# Designing a nanobody against a D-alanyl carrier protein

The target, D-alanyl carrier protein from Actinomycetes: MDVRAELTEFLSGATGDRIGPDEDYFARGLVNSLFALELVTFVERRFGLAVEVEDLDLDHFRTINRLTDFVHMKTAA

The starting nanobody, numbered sequentially along its chain: QVQLVESGGGLVQAGGSLRLSCAASGATSSLYIMTWFRQAPGKEREFVAAVSTSSGRATYLPSVKGRFTISRDNAKNTVYLQMSSLKPEDTAVYYCGGLLHPSLLIPETVDYWGQGTQVTVSS

Predicted structure:
């Protein structure tokens, strides 16, 4: 499973725009409550993660590369 | 359906302590996360602390970690923010918030807000 590719596809679909791997899509004003909930839900379900309250830090979710790193960290054995 | 009312703000000298309270009423069992944010004049509202209503785990803004403690009294539907070693940069209106779903800790995802309570830290 290519985590970066999955996240890129989801974010492009959700925003209707191409998102660069280090682009802060929250800084572009793309944030709303539905988007944030859909993103967290996608990450939990697609990658089989339990997202805890200490994981809900915006800095983990700001860019595709940061979120890819977060997913790898949570899935490391 | 949820009302949040903050109290406990005031004027305190640097190095001092305050405890903020947030009383929740209404459909309080629907809340997954209770949180504190703050807003200084001319700045955006920023995350301070949150606690999960299911696990009791908490997380903090790095600049307040070790100085602030969030806690919850389930019997009274009340969340607290114990603030110690206060600094002038902690001066802000503090807002209690509630989230109906686990989501990012940003102002846009907070489903219910209190009215805010002013904290002023003098040097």
């Amino acid at each position: 499973m290519d985590v970066r590719a999955e996240l890129t596809e989801f974010l492009s679909g959700a925003t209707g725009d191409r998102i660069g791997p280090d682009e802060d899509y929250f800084a572009r004003g793309l944030v709303n409550s539905l988007f944030a909930l859909e993103l967290v839900t996608f990450v939990e379900r697609r990658f089989g993660l339990a997202v805890e309250v200490e994981d809900l830090d915006l800095d983990h979710f700001r860019t595709i590369n940061r979120l890819t790193d977060f997913v790898h960290m949570k899935t490391a054995a | 359906q949820v009302q949040l009312v903050e109290s406990g703000g005031g004027l305190v000298q640097a190095g001092g302590s305050l405890r903020l309270s947030c009383a929740a009423s209404g459909a309080t069992s629907s809340l997954y996360i209770m949180t504190w944010f703050r807003q200084a004049p001319g700045k955006e509202r920023e995350f301070v602390a949150a606690v999960s209503t299911s696990s009791g785990r908490a997380t903090y803004l790095p600049s307040v970690k070790g100085r602030f403690t969030i806690s919850r009294d389930n019997a009274k539907n009340t969340v607290y923010l114990q603030m110690s070693s206060l600094k002038p940069e902690d001066t802000a209106v503090y807002y209690c918030g509630g989230l109906l779903h686990p989501s990012l800790l940003i102002p846009e995802t907070v489903d219910y807000w209190g009215q805010g309570t002013q904290v002023t830290v003098s040097s």

Every structure and outcome here came from a prediction model, not from an assay.

## 1. p.Ser103Leu/p.Glu108His/p.Thr109Gly

All three swaps fell in the binder's CDR3. Ser103 grazed the target's Ala36, Leu37, Val40 and Leu56, Glu108 rested on its Val31, and Thr109 brushed its Ser33 and Ala36. The predicted effect on binding was strongly unfavorable. The model could not place the mutant reliably, so its contacts were unknown. Leucine may have crowded position 103, or glycine loosened the loop.

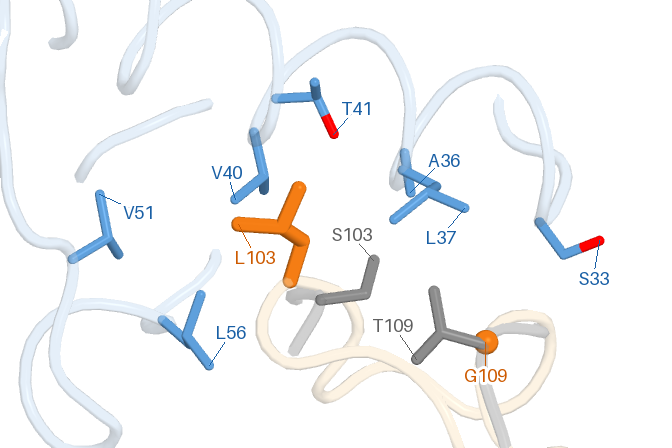
Binder swaps p.Ser103Leu/p.Thr109Gly, overlaid on the earlier pose, with old side chains gray, new ones orange and target residues, including Ser33, Ala36, Leu37 and Val40, blue. Only one of the repeated predictions is pictured each time, with dashes for its possible hydrogen bonds; only those that persist from model to model count as bonds in the text.

## 2. p.Leu104Ile/p.Ile106Glu

The binder's Leu104 lay against a hydrophobic patch formed by the target's Phe26, Ala36, Val40, Leu56 and Phe61, while Ile106 met its Leu58. The computed binding call was a large loss, with no dependable pose. Glutamate was the likelier cause, since burying a charge against leucine is costly.

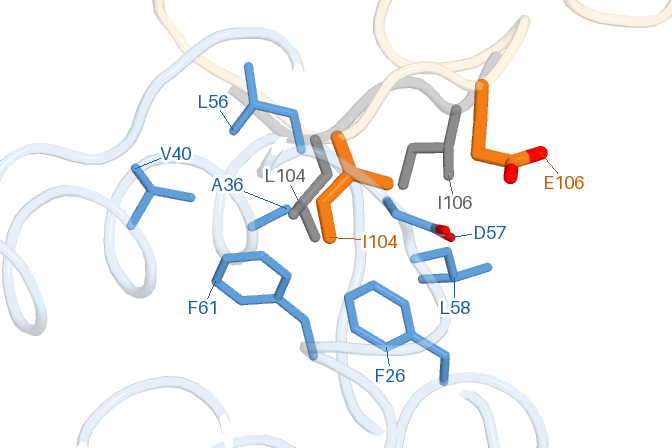
Swaps p.Leu104Ile/p.Ile106Glu beside target Phe26, Val40, Leu58 and Phe61.

## 3. p.Ala58Leu/p.Ser103Ala

Ala58, in the binder's CDR2, just reached the target's Val53, and Ser103 skimmed the surface around its Leu37. It seemed from the model that these swaps left affinity much lower. No clear pose emerged to show whether the added bulk at 58 or the missing hydroxyl at 103 mattered.

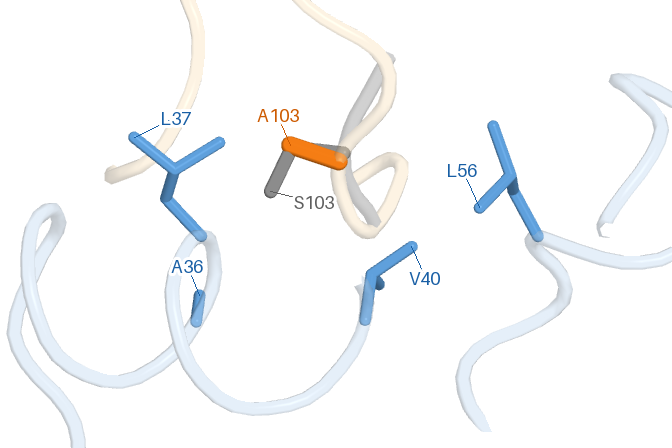
Swap p.Ser103Ala near target Ala36, Leu37, Val40 and Leu56.

## 4. p.Ala50Ile/p.Ser103Asp/p.Ile106Leu

The binder's Ala50 sat at the fringe of the target's Val53, Ser103 lightly met its Leu37 region, and Ile106 leaned on its Leu58. Introduced into the best design so far, these swaps produced a large predicted loss in binding. The mutant's placement was uncertain. Aspartate plausibly suited the nonpolar surroundings of 103 poorly, although either other swap could have contributed.

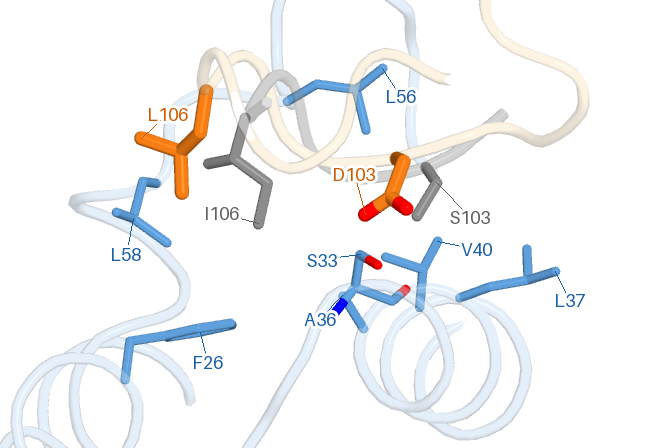
Swaps p.Ser103Asp/p.Ile106Leu near target Leu37, Val40 and Leu58.

## 5. p.Thr59Ser/p.Leu105Trp

Thr59 in CDR2 touched the target's Val53 and Glu54. The binder's Leu105 lay against the target's Leu56, and their backbones shared a hydrogen bond. What the swaps produced was much weaker predicted binding, without a credible pose. Tryptophan may have pushed the backbones apart, while serine gave up a methyl group useful for packing.

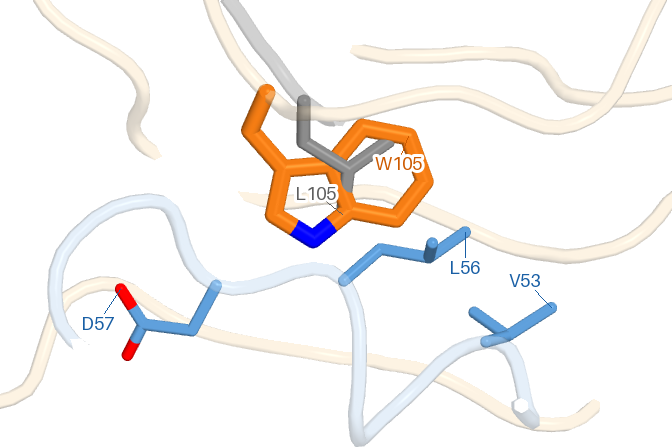
Swap p.Leu105Trp beside target Val53, Leu56 and Asp57.

## 6. p.Ala50Tyr/p.Ser52Ala/p.Leu104Trp

In CDR2, Ala50 brushed the target's Val53 and Ser52 rested against it, while Leu104 in CDR3 occupied the hydrophobic patch. The computed effect was strongly unfavorable, and the binder's position was unresolved. Two large aromatic side chains had arrived together, and either could have exceeded the available space.

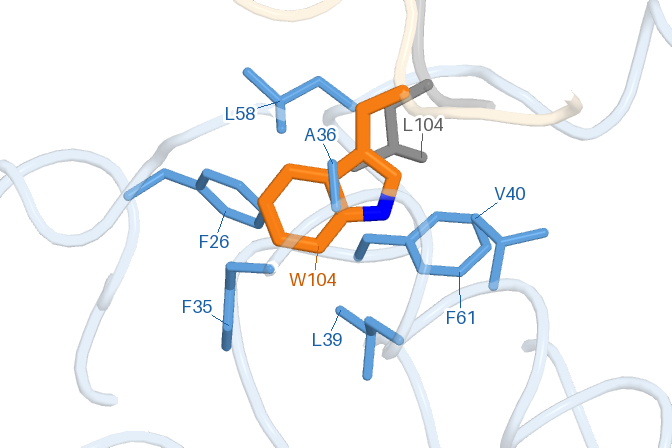
Swap p.Leu104Trp, overlaid on the earlier pose, among target Phe26, Ala36, Val40 and Phe61.

## 7. p.Leu104His/p.Ile106Gly

The binder's Leu104 and Ile106 together covered the target's hydrophobic patch and neighboring Leu58. The predicted binding call was a heavy loss, with no trustworthy complex. Histidine is more polar than leucine and glycine has no side chain, so much of the nonpolar packing probably disappeared.

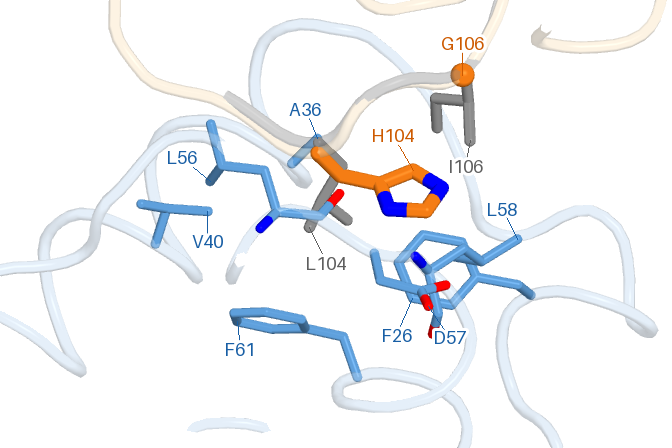
Swaps p.Leu104His/p.Ile106Gly, overlaid on the earlier pose, near target Phe26, Leu58 and Phe61.

## 8. p.Pro102Gln/p.Ser103Thr

The binder's Pro102 and Ser103 both made only glancing contact with the target's Leu37, Val40 and Leu56, and Ser103 also with Ala36. It seemed from the model that these swaps left affinity higher, and the mutant became the best design so far.

Gln102 formed a hydrogen bond to the backbone of the target's Val51 and lay against its Leu56. Thr103 bonded to the backbone of the target's Leu37 and also packed against that residue. Even a hydrophobic surface offers polar backbone groups, and threonine can pair a hydrogen bond with methyl packing. These contacts probably explained the gain, though neither swap was tested alone.

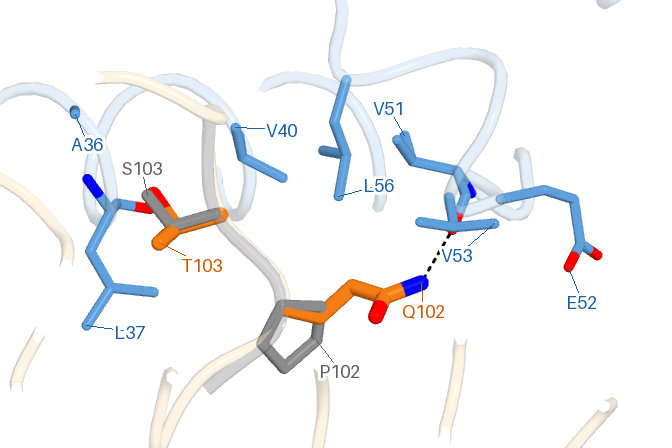
Swaps p.Pro102Gln/p.Ser103Thr with target Leu37, Val40, Val51 and Leu56.

## 9. p.Gln102Pro/p.Thr103Phe/p.Ile106Phe

The binder's Gln102 and Thr103 bonded to the target's backbone at Val51 and Leu37, and Ile106 touched its Leu58. Introduced into the best design so far, the swaps produced a steep predicted loss in binding. No reliable pose remained. Proline and phenylalanine lack side-chain hydrogen-bonding groups, and the aromatic rings may also have been too bulky.

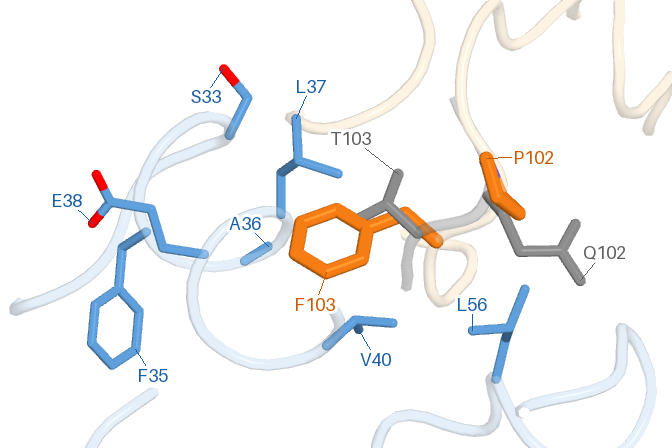
Swaps p.Gln102Pro/p.Thr103Phe, overlaid on the earlier pose, near target Leu37, Val40 and Leu56.

## 10. p.Ala50Ile/p.Arg57Gly

In CDR2, Ala50 only just met the target's Val53, while Arg57 lay against its Glu54 and formed a salt bridge with it. What these swaps produced was far weaker modelled binding, with no convincing placement. Losing the charge pair was a plausible cause, but isoleucine at 50 had also featured in mutant 4.

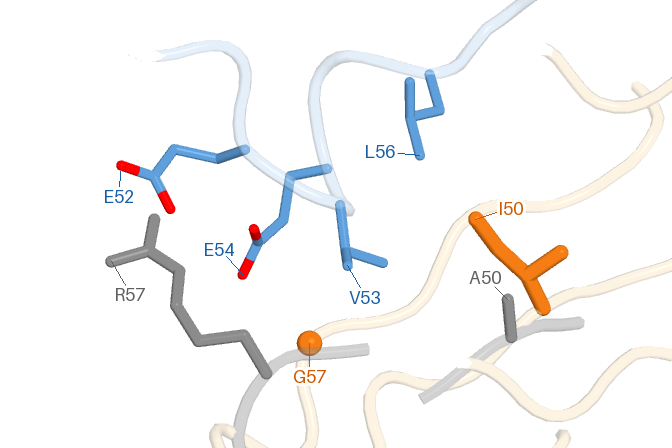
Swaps p.Ala50Ile/p.Arg57Gly near target Val53 and Glu54.

## 11. p.Leu104Ile/p.Leu105Ile/p.Ile106Met

These consecutive binder residues met the target's hydrophobic patch, its Leu56 and its Leu58, respectively. The predicted effect was favorable, and the mutant became the best design so far.

Ile104 kept the target's Phe26, Ala36, Val40 and Phe61 but traded Leu56 for Leu58. Ile105 preserved both the packing and the backbone hydrogen bond with the target's Leu56, although Gln102 stopped packing there. Met106 reached the target's Phe26 as well as Leu58, probably because methionine is long and flexible. The swaps shared the credit, and this tolerance of Ile104 strengthened the suspicion against Glu106 in mutant 2.

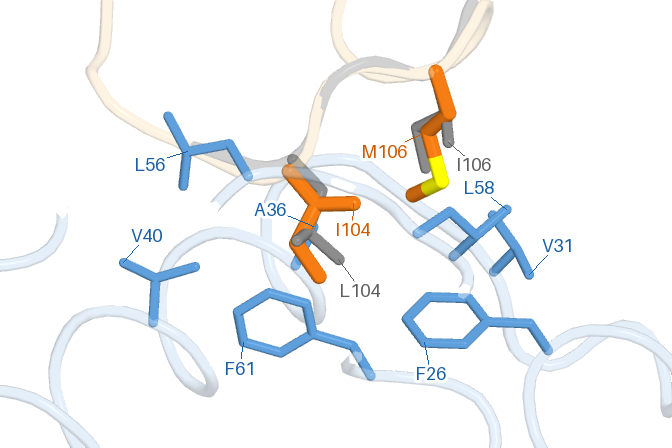
Swaps p.Leu104Ile/p.Ile106Met against target Phe26, Val40, Leu58 and Phe61.

## 12. p.Ile33Leu/p.Ala50Asp/p.Val51Ala

Ile33 in CDR1 pressed on the target's Val53, which the binder's Ala50 and Val51 only grazed. The computed binding call was a large loss, and the pose was indeterminate. Aspartate may have brought an unpaired charge too near that valine, or the other swaps disturbed the loops around it.

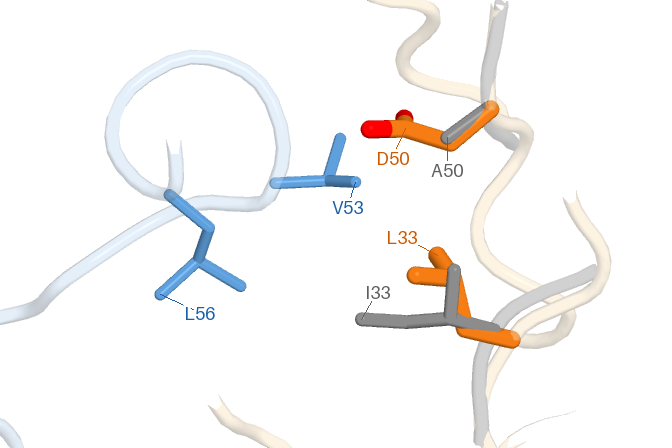
Swaps p.Ile33Leu/p.Ala50Asp, overlaid on the earlier pose, near target Val53 and Leu56.

## 13. p.Ser52Met/p.Glu108Asn

The binder's Ser52 rested on the target's Val53, and Glu108 by now only brushed its Ser33. It seemed from the model that the swaps left affinity lower. Met52 still met the target's Val53, but the binder's Ile33 no longer did, suggesting that the longer side chain had displaced a useful contact. Asn108 merely skimmed the target's Val31, Asn32 and Ser33.

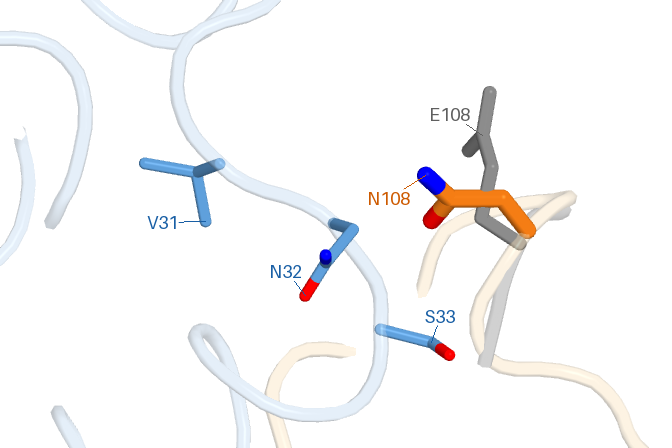
Swap p.Glu108Asn beside target Val31, Asn32 and Ser33.

## 14. p.Arg57Lys/p.Ile104Phe

The binder's Arg57 paired with the target's Glu54, and Ile104 sat in the hydrophobic patch. Introduced into the best design so far, the swaps produced a large predicted loss in binding, leaving no dependable pose. Charge and hydrophobicity were both conserved, so shape probably mattered: lysine has less reach than arginine, and phenylalanine is broader than isoleucine.

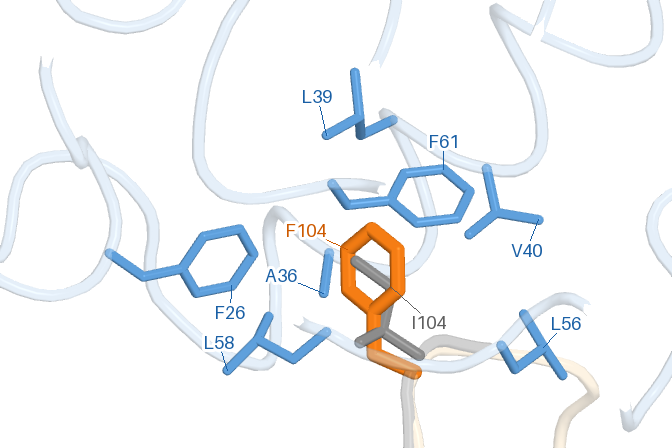
Swap p.Ile104Phe among target Phe26, Ala36, Val40, Leu58 and Phe61.

## 15. p.Ile33Trp/p.Thr103Leu/p.Ile105Leu

The binder's Ile33 touched the target's Val53, while Thr103 and Ile105 packed against and hydrogen-bonded to its Leu37 and Leu56, respectively. What the swaps produced was much weaker predicted binding, and the mutant could not be placed with confidence. Leu105 had served in earlier designs, so tryptophan's bulk or the lost threonine hydroxyl seemed likelier causes.

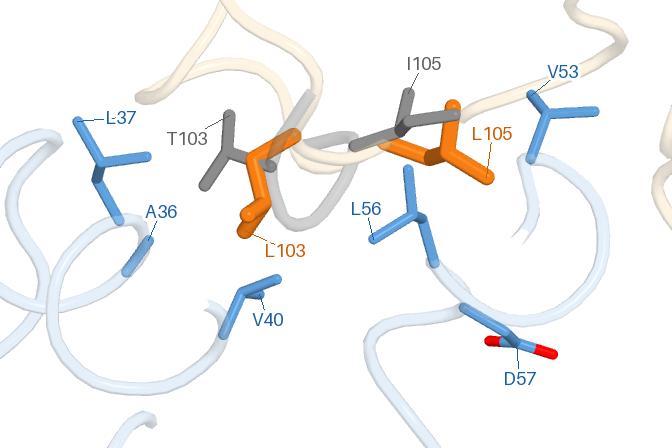
Swaps p.Thr103Leu/p.Ile105Leu, overlaid on the earlier pose, near target Leu37, Val40 and Leu56.

## 16. p.Met106Val/p.Glu108Leu

The binder's Met106 spanned the target's Phe26 and Leu58, and Glu108 lay lightly against its Ser33. The modelled effect was strongly unfavorable, with no clear pose. Valine may have been too short for that span, or leucine ill suited to the polar edge of the site.

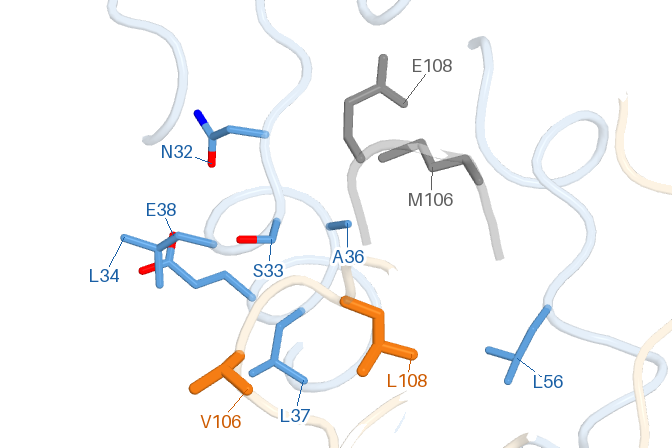
Swaps p.Met106Val/p.Glu108Leu, overlaid on the earlier pose, with target Asn32, Ser33 and Leu37.

## 17. p.Thr59Tyr/p.Gln102Leu/p.Thr103Tyr

The binder's Thr59 met the target's Val53 and Glu54, while Gln102 and Thr103 bonded to its backbone at Val51 and Leu37. The predicted binding call was a heavy loss, without a reliable complex. Leucine's side chain cannot hydrogen-bond, and tyrosine holds its hydroxyl much farther out than threonine does, so both bonds were probably lost.

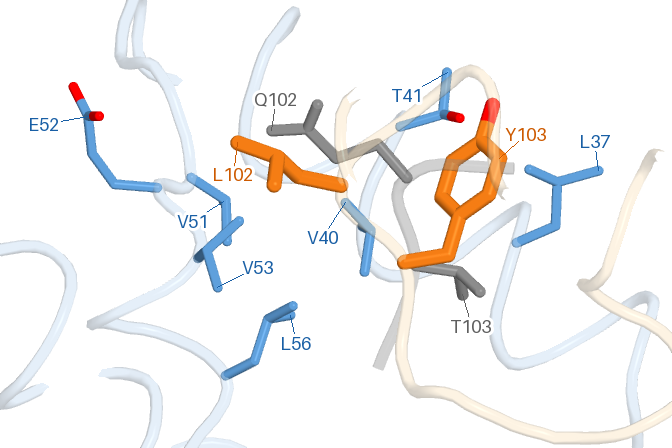
Swaps p.Gln102Leu/p.Thr103Tyr near target Leu37, Val40 and Val51.

## 18. p.Ser52Leu/p.Thr59Ile

The binder's Ser52 and Thr59 both lay against the target's Val53, with Thr59 also touching Glu54. It seemed from the model that the swaps left affinity far lower, and the pose was uncertain. Although valine is hydrophobic, larger nonpolar neighbors may simply have crowded it.

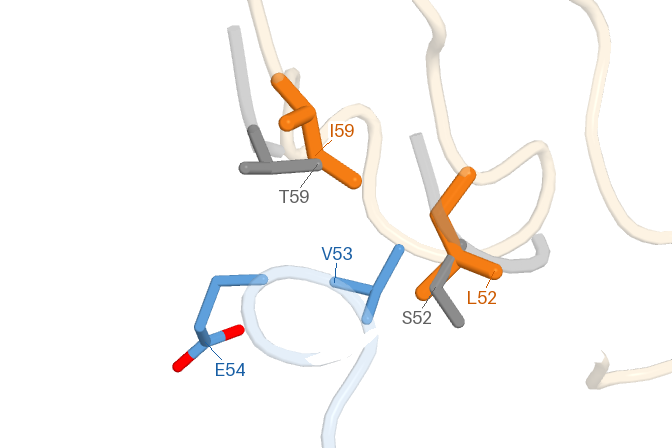
Swaps p.Ser52Leu/p.Thr59Ile beside target Val53 and Glu54.

## What the predictions favored

The best design overall was mutant 11, which carried p.Pro102Gln/p.Ser103Thr/p.Leu104Ile/p.Leu105Ile/p.Ile106Met. Its predicted binding was far better than that of the starting nanobody, though confidence in its interface was only moderate.

Its sequence: QVQLVESGGGLVQAGGSLRLSCAASGATSSLYIMTWFRQAPGKEREFVAAVSTSSGRATYLPSVKGRFTISRDNAKNTVYLQMSSLKPEDTAVYYCGGLLHQTIIMPETVDYWGQGTQVTVSS

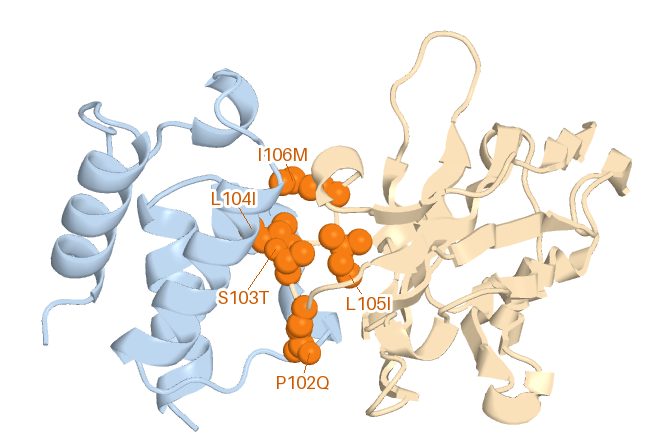
The final complex, with the target pale blue, the binder pale orange and side chains that differ from the start as orange spheres.

CDR3 carried most of the interface. The predictions favored medium-sized, flexible or branched nonpolar side chains at 104 to 106: Ile104 in the target's Phe26 and Phe61 patch, Ile105 holding the backbone bond to its Leu56, and Met106 spanning its Phe26 and Leu58. At 102 and 103 they favored neutral polar residues, glutamine and threonine, that bonded to the target's backbone. The binder's His101 and Thr109 added packing on the target's Leu37 and Ser33.

Around the target's Val53, the predictions favored keeping the binder's Ile33 and the small Ala50, Ser52 and Thr59, with Arg57 paired to the target's Glu54. They disfavored mutants that brought aromatic bulk to 103 through 106, acids beside nonpolar surfaces, or larger side chains around Val53. Because every mutant combined swaps, these cautions remained inferences about individual positions.